Nanobody substitutions against a phage tail assembly chaperone-like protein

The binder covered a helical surface of the target, a phage tail assembly chaperone-like domain-containing protein from unclassified Caudoviricetes. There, small alanines and bulky tryptophans lay among polar and charged side chains.

Target sequence: MEVLMRIVVDLASGTVTNDTSFSPPAPATDVRASQARWHRNELIASVAWRVSRSNDEAELGLTPSEDRTALLQYVQALRDVPEQPGFASDITWPMDPAGA

Starting nanobody (VHH): QVQLVESGGGLVQAGGSLRLSCAASGSISGILLWGWYRQAPGKQRELVAVITSSGNTGYADSVEGRSTISSDNAKNTVYLQLSSLKPEDTAVYYCNAWRLDGYDGRIEDQYWGQGTQVTVSS

Computed backbone of the complex, before any changes:
Amino acid sequence: MEVLMRIVVDLASGTVTNDTSFSPPAPATDVRASQARWHRNELIASVAWRVSRSNDEAELGLTPSEDRTALLQYVQALRDVPEQPGFASDITWPMDPAGA
Amino acid sequence: QVQLVESGGGLVQAGGSLRLSCAASGSISGILLWGWYRQAPGKQRELVAVITSSGNTGYADSVEGRSTISSDNAKNTVYLQLSSLKPEDTAVYYCNAWRLDGYDGRIEDQYWGQGTQVTVSS
Repeated sequence: MEVLMRIVVDLASGTVTNDTSFSPPAPATDVRASQARWHRNELIASVAWRVSRSNDEAELGLTPSEDRTALLQYVQALRDVPEQPGFASDITWPMDPAGA
Repeated sequence: QVQLVESGGGLVQAGGSLRLSCAASGSISGILLWGWYRQAPGKQRELVAVITSSGNTGYADSVEGRSTISSDNAKNTVYLQLSSLKPEDTAVYYCNAWRLDGYDGRIEDQYWGQGTQVTVSS
């Protein structure tokens, strides 16, 4: 485990202190945002093969294996997660239309 | 760039088992999805199994219950174990990998191996 430290220099006194009381704030927006985007991408990856199948079925005029519109709306909602008003502190995760 | 190399194919009798390997090399950080696909002569390429970087798996109905996909991150290798093999499993098996863009979640890159032949005799 890597120890998180911050060196603080007081310019007025020239004193250098190691800020061992530094606790990263509740994950900064960038950290929470990165973790949320990673999770969003994992969810997209979990259904990517279903999107590929749905695209092939639509192009070939075949009977769909699942509701294509709902599937594509799910993937788009995942891509739009960073645009939610509460991102990245309060995220509403879209639900896979197939449940599984 | 990412290179994927499949191995472990061959001739096997119906009812037998086979383990396919997919070794990855190159810039593999950021790949979130690994998969095995197969293509029999005259047929469309079809999914066999997928595994995410977090270990979640998915299987096509045709192999569910008799296949296992797994990964060894230390070796950058993904495996497909097939058992109770049937002549219908005869195909070229392909490994693939997907990298998603970290910001917008669109497919950044997709890589395919050259394939390994599996032939199941009756």

All structures and changes in binding were computed predictions, not measurements. Residues were numbered sequentially along each chain, without an antibody scheme.

Initially, the binder's framework Leu47 and CDR2 Val50 rested on target Trp49. CDR1 covered target Trp38, Asn41 and Ala45, CDR2 also reached Glu42, and the CDR3 backbone hydrogen-bonded to target Arg37, Arg40, Asn41 and Arg79.

1. L33V and D101Q replaced a CDR1 leucine lying against target Ala45 and a CDR3 aspartate whose backbone bonded to target Asn41. The predicted effect was negative. The variant could not be placed reliably, and neither substitution could be blamed alone.

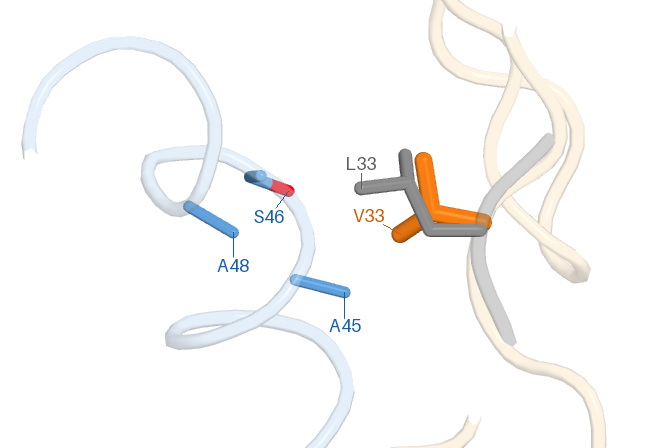
L33V near target Ala45, Ser46 and Ala48, overlaid on the earlier pose, with the old side chain gray, the new orange and target residues blue. Here and below, any dashes link polar atoms that lie close in one sampled model; the text counts only contacts that most of the models share.

2. G105S added a side chain to a CDR3 glycine whose backbone hydrogen-bonded to target Arg79. This variant was expected to be a weaker binder. Its placement was uncertain, but the loop may have needed glycine's backbone freedom.

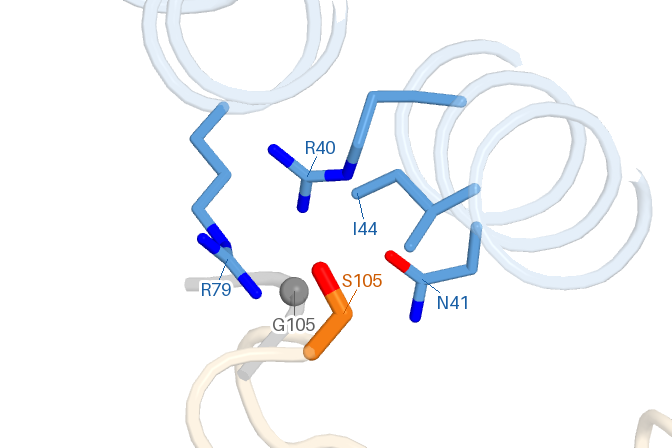
G105S on the earlier pose, near target Arg40, Asn41, Ile44 and Arg79.

3. G102A altered a CDR3 glycine that grazed target Arg37, Arg40 and Asn41. The predicted effect was positive, and the substitution was kept. The binder shifted, though alanine made the same light contacts. Its methyl group possibly restricted the loop to a useful shape.

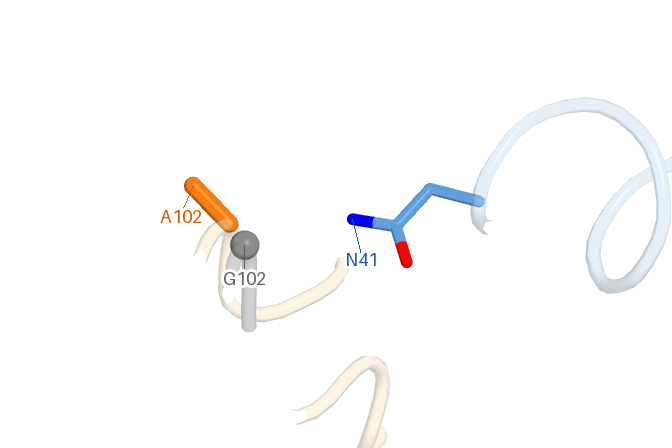
G102A beside target Asn41, with the old binder overlaid on the new pose.

4. S54A removed a CDR2 hydroxyl from a residue hydrogen-bonded to target Glu42. Predicted binding was about unchanged, so the variant was set aside. Alanine settled against target Trp38 and Glu42 as the binder moved, and binder Thr52 gained a hydrogen bond to Glu42, perhaps offsetting the loss.

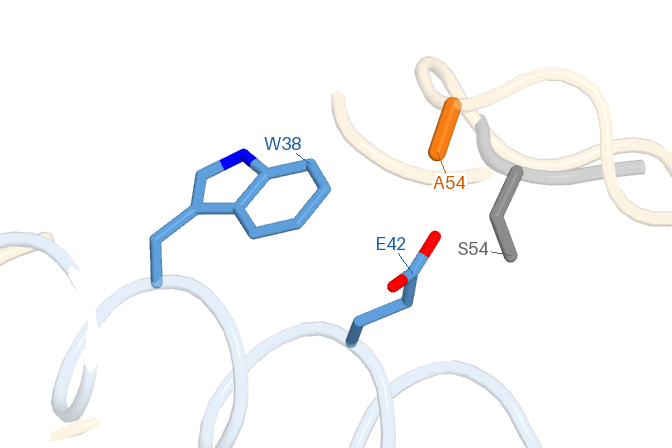
S54A beside target Trp38 and Glu42.

5. S54A, at the serine bonded to target Glu42, was paired with I107L, at a CDR3 isoleucine that brushed target Ile7, Val8 and Leu11. Expected to be a stronger binder, this became the best design so far. In a shifted pose, binder Thr52 and the Ala54 backbone hydrogen-bonded to target Glu42. Comparison with variant 4 pointed to I107L, but the leucine had no steady target contact to explain the gain.

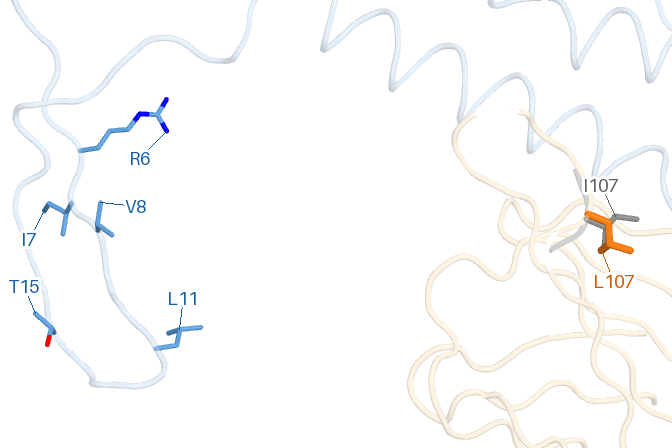
I107L with target Arg6, Ile7, Val8, Leu11 and Thr15.

6. G58H put a ring on a CDR2 glycine that had no lasting contact with the target. The predicted effect was strongly negative. No dependable model of the complex emerged, leaving the cause unclear.

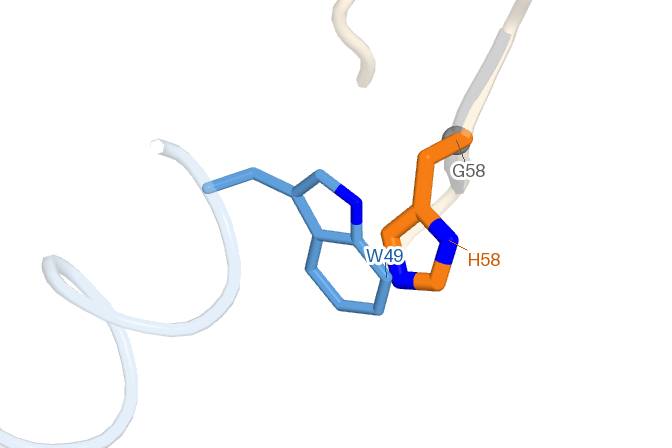
G58H near target Trp49, overlaid on the earlier pose.

7. T52N replaced the CDR2 threonine that hydrogen-bonded to target Glu42 and lay against Ala45. A much weaker binder was expected. The pose changed, and asparagine only skimmed target Trp38 and Glu42. Its longer amide apparently could not reproduce threonine's compact pairing of hydroxyl and methyl.

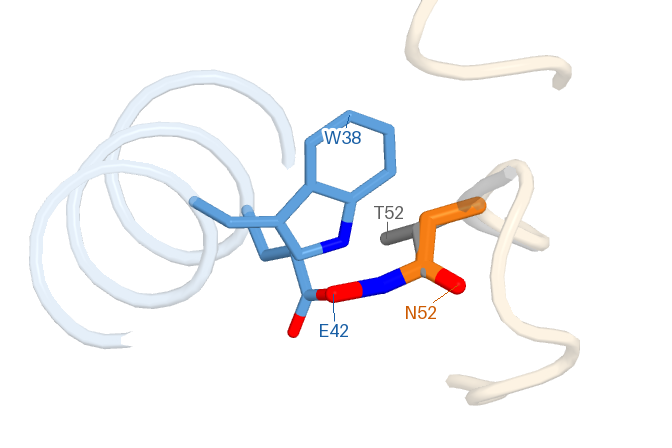
T52N near target Trp38 and Glu42, with the old binder overlaid on the new pose.

8. T52D exchanged the same threonine, in contact with target Glu42 and Ala45, for an acid. The variant was expected to bind far more weakly, and its position on the target was unresolved. Aspartate probably repelled the glutamate and lacked the hydroxyl to bond with it.

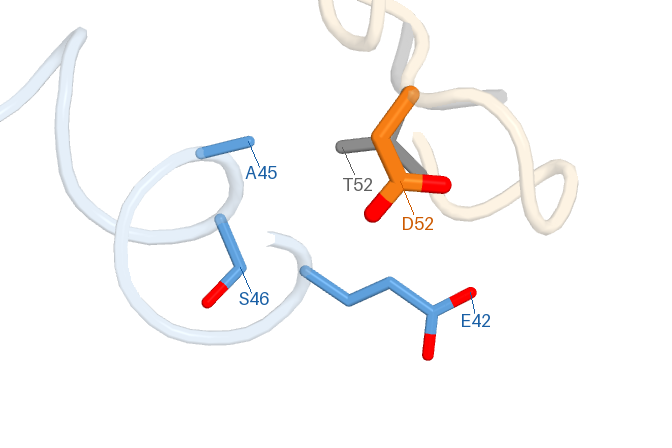
T52D with target Glu42, Ala45 and Ser46.

9. W98F shrank a CDR3 aromatic residue resting on target Ala48. The predicted effect was neutral, and tryptophan stayed. Phenylalanine covered target Ala45 and Ala48, suggesting that either ring suited this nonpolar patch in this design.

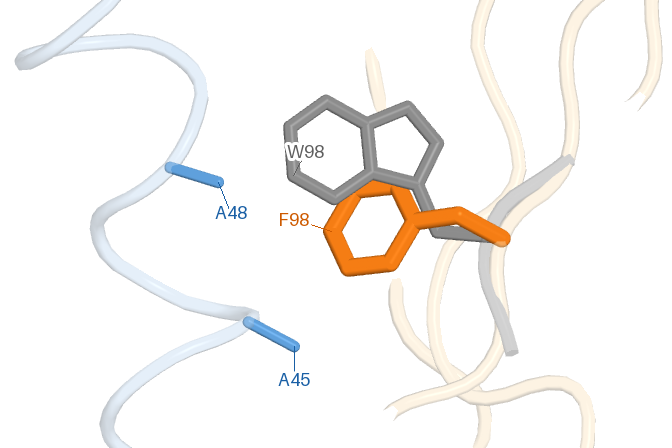
W98F near target Ala45 and Ala48, with the old binder overlaid on the new pose.

10. L100I moved the branch point of a CDR3 leucine touching target Asn41 and Ile44. Expected binding held level, and leucine was retained. Isoleucine met target Asn41 and Ala45, while target Arg79 traded contact with binder Arg106 for a backbone hydrogen bond from Gly105. These exchanges may have balanced out.

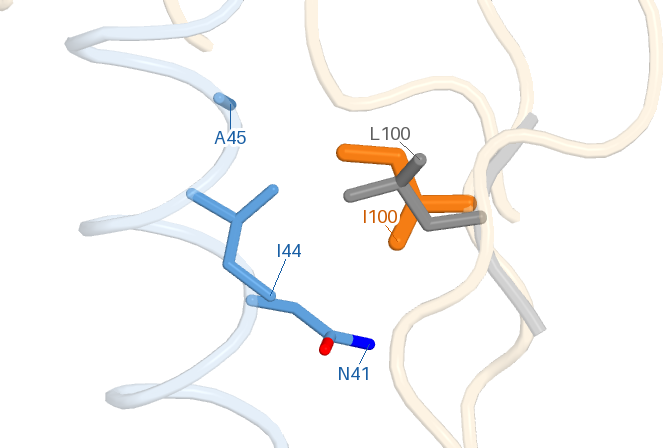
L100I among target Asn41, Ile44 and Ala45.

11. S53N replaced a CDR2 serine hydrogen-bonded to target Glu42. It made little predicted difference and was not kept. Asparagine scarcely reached the glutamate, so this particular bond seemed dispensable.

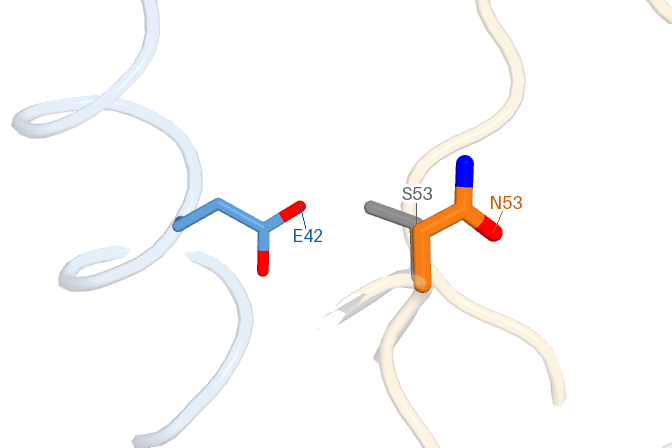
S53N beside target Glu42, with the old binder overlaid on the new pose.

12. L32A trimmed a CDR1 leucine that leaned on target Asn41. The result was expected to be a stronger binder and became the best design so far. Alanine only brushed target Asn41 and Ala45. No new bond explained the gain, though less bulk may have let the loops sit more comfortably against the helix.

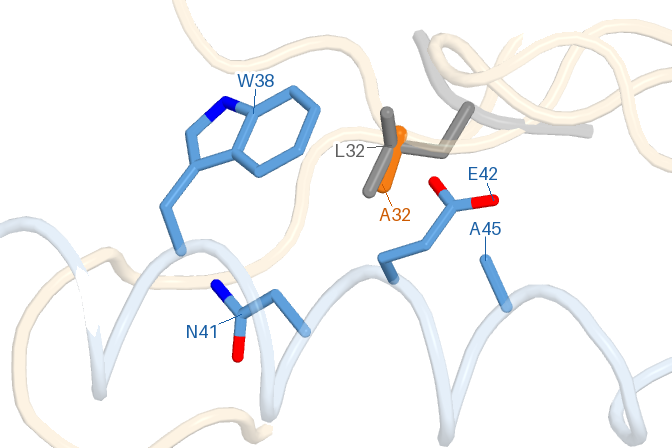
L32A with target Trp38, Asn41, Glu42 and Ala45.

13. L100I was tried with binder Ala32 in place, the leucine still touching target Asn41 and Ile44. The predicted effect was again neutral, and leucine stayed. Isoleucine kept those contacts and added Ala45. Binder Ala54, Trp98 and Leu107 reached target Trp38, Ser52 and Ile44, respectively, but binder Thr52 left target Ser46 and binder Arg106 left target Arg79, perhaps cancelling any benefit.

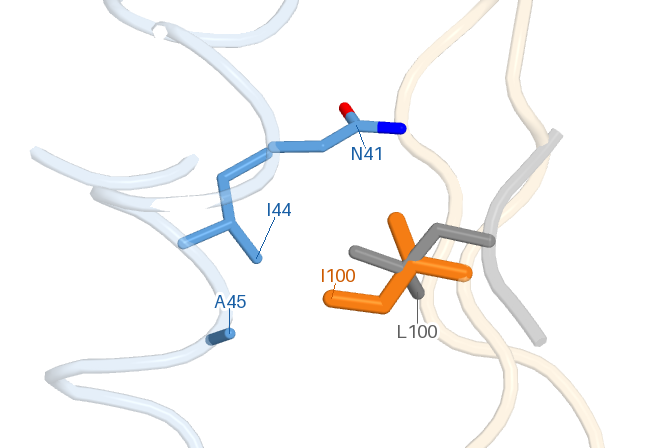
L100I beside target Asn41, Ile44 and Ala45.

14. W98F and L107I changed the CDR3 tryptophan on target Ala48 and a leucine without steady target contact. Together they had a negative predicted effect. Neither new residue engaged the target consistently. The lost ring contact could have mattered, as could undoing I107L, but this variant did not separate them.

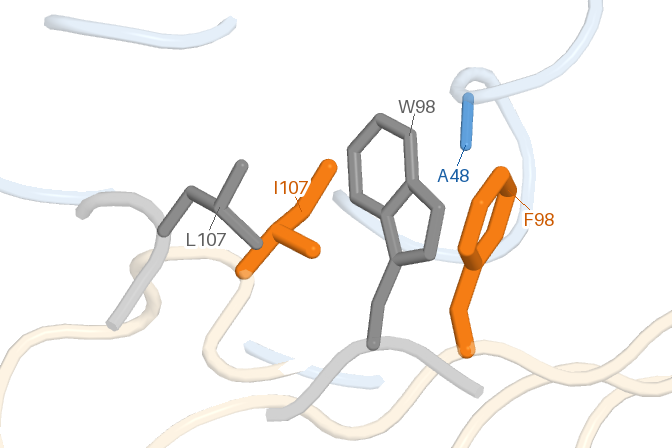
W98F and L107I with target Ala48.

15. G58H was made where the CDR2 glycine now grazed target Trp49. Binding was expected to be similar, and glycine was retained. Histidine lay against that tryptophan and binder Ala54 reached target Trp38, while binder Arg106 came off target Arg79. Only L32A distinguished this from variant 6, so tolerance of histidine seemed to depend on the surrounding design.

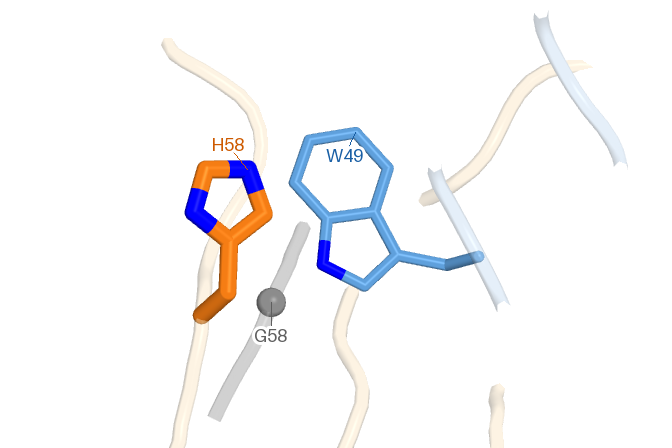
G58H beside target Trp49.

16. S27I changed a CDR1 serine with no stable target contact, and A54P changed the CDR2 alanine whose backbone bonded to target Glu42. The predicted effect was large and negative. Proline still touched the glutamate, but the backbone bond disappeared, the binder moved, and its Thr52 lost target Glu42 and Ser46. Proline's lack of an amide hydrogen was a plausible cause, although S27I was not tested separately.

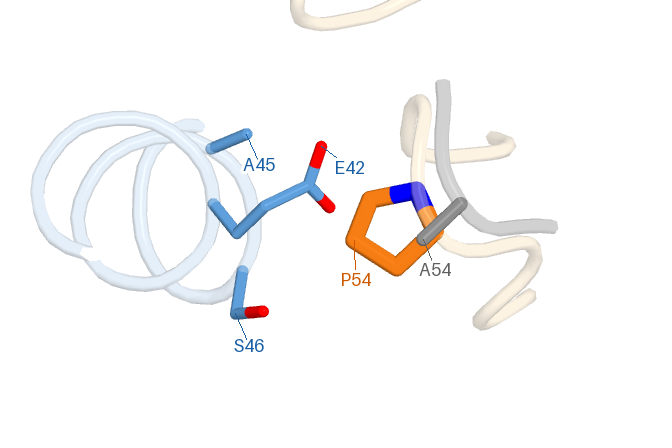
A54P near target Glu42, Ala45 and Ser46, with the old binder overlaid on the new pose.

17. A102R replaced the CDR3 alanine whose backbone now hydrogen-bonded to target Arg40. This was expected to be a far weaker binder, and it could not be positioned with confidence. A long, positive side chain probably fitted poorly near target Arg37 and Arg40.

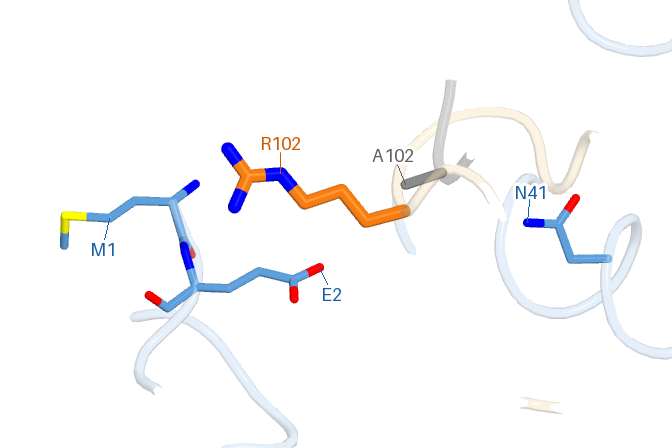
A102R on the earlier pose, with target Met1, Glu2 and Asn41.

18. T52D was applied to the Ala32 design, whose threonine bonded to target Glu42 and touched Ala45 and Ser46. Predicted binding fell steeply. Aspartate held no steady contact, and in the altered pose binder Val50 lost target Trp49 and binder Ala54 lost target Glu42. A new backbone bond from binder Gly105 to target Arg79 did not compensate. Charge repulsion again seemed likely.

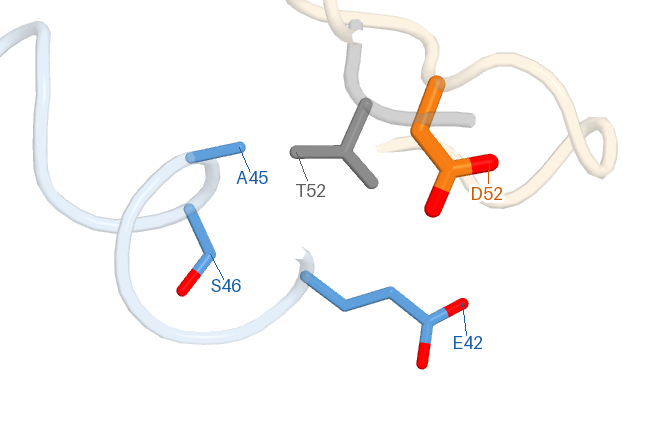
T52D near target Glu42, Ala45 and Ser46.

19. T52I replaced that threonine, which contacted target Glu42, Ala45 and Ser46, while G55A changed a CDR2 glycine lacking steady target contact. A much weaker binder was predicted. Isoleucine touched target Glu42 and Ala45 without hydrogen bonding. The binder shifted, losing backbone bonds from Ala54 to target Glu42 and from Ala102 to target Arg40, though its Gly105 bonded to target Arg79. A need for the hydroxyl would fit every substitution at position 52, but G55A may have contributed.

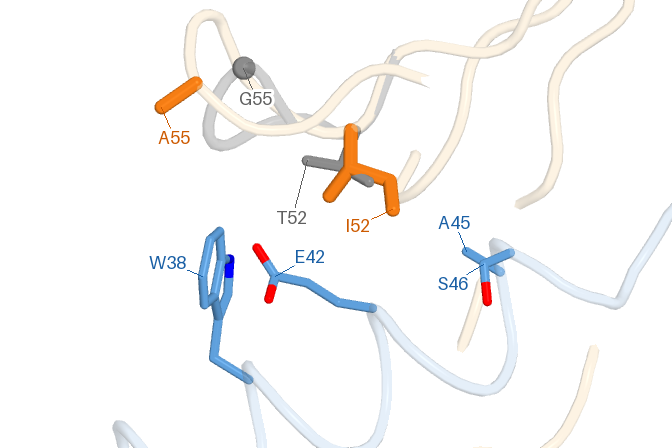
T52I and G55A near target Trp38, Glu42, Ala45 and Ser46, with the old binder overlaid on the new pose.

The best design overall was variant 12, carrying L32A, S54A, G102A and I107L. It was expected to bind far more strongly than the starting nanobody, and its interface was modelled with moderate confidence.

Final sequence: QVQLVESGGGLVQAGGSLRLSCAASGSISGIALWGWYRQAPGKQRELVAVITSAGNTGYADSVEGRSTISSDNAKNTVYLQLSSLKPEDTAVYYCNAWRLDAYDGRLEDQYWGQGTQVTVSS

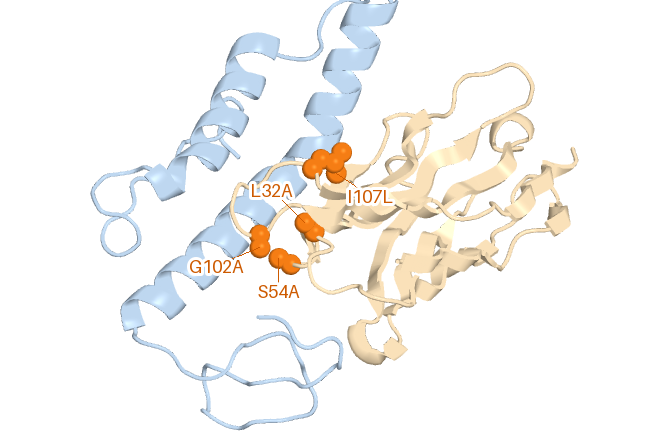
The final complex, with the target pale blue, the binder pale orange and side chains that differ from the start as orange spheres.

The predictions favored a CDR2 that surrounded target Glu42 with hydrogen bonds, from binder Thr52, Ser53, Asn56 and the Ala54 backbone. Threonine at 52 appeared especially important, whereas Ser53 was replaceable. Nonpolar binder residues covered the adjoining surface: Leu33 on target Ala45, Leu47 and Val50 on target Trp49, Trp98 on target Ala48, and leucine or isoleucine at 100 by target Asn41 and Ile44. The backbone of binder residues 101 to 103 engaged target Arg37, Arg40 and Asn41.

Alanine was favored at binder positions 32 and 102, glycine at 105, and leucine at 107 alongside Ala54. The predictions argued most consistently against replacing Thr52, and also against arginine at 102 and probably proline at 54, while histidine at 58 was at best neutral.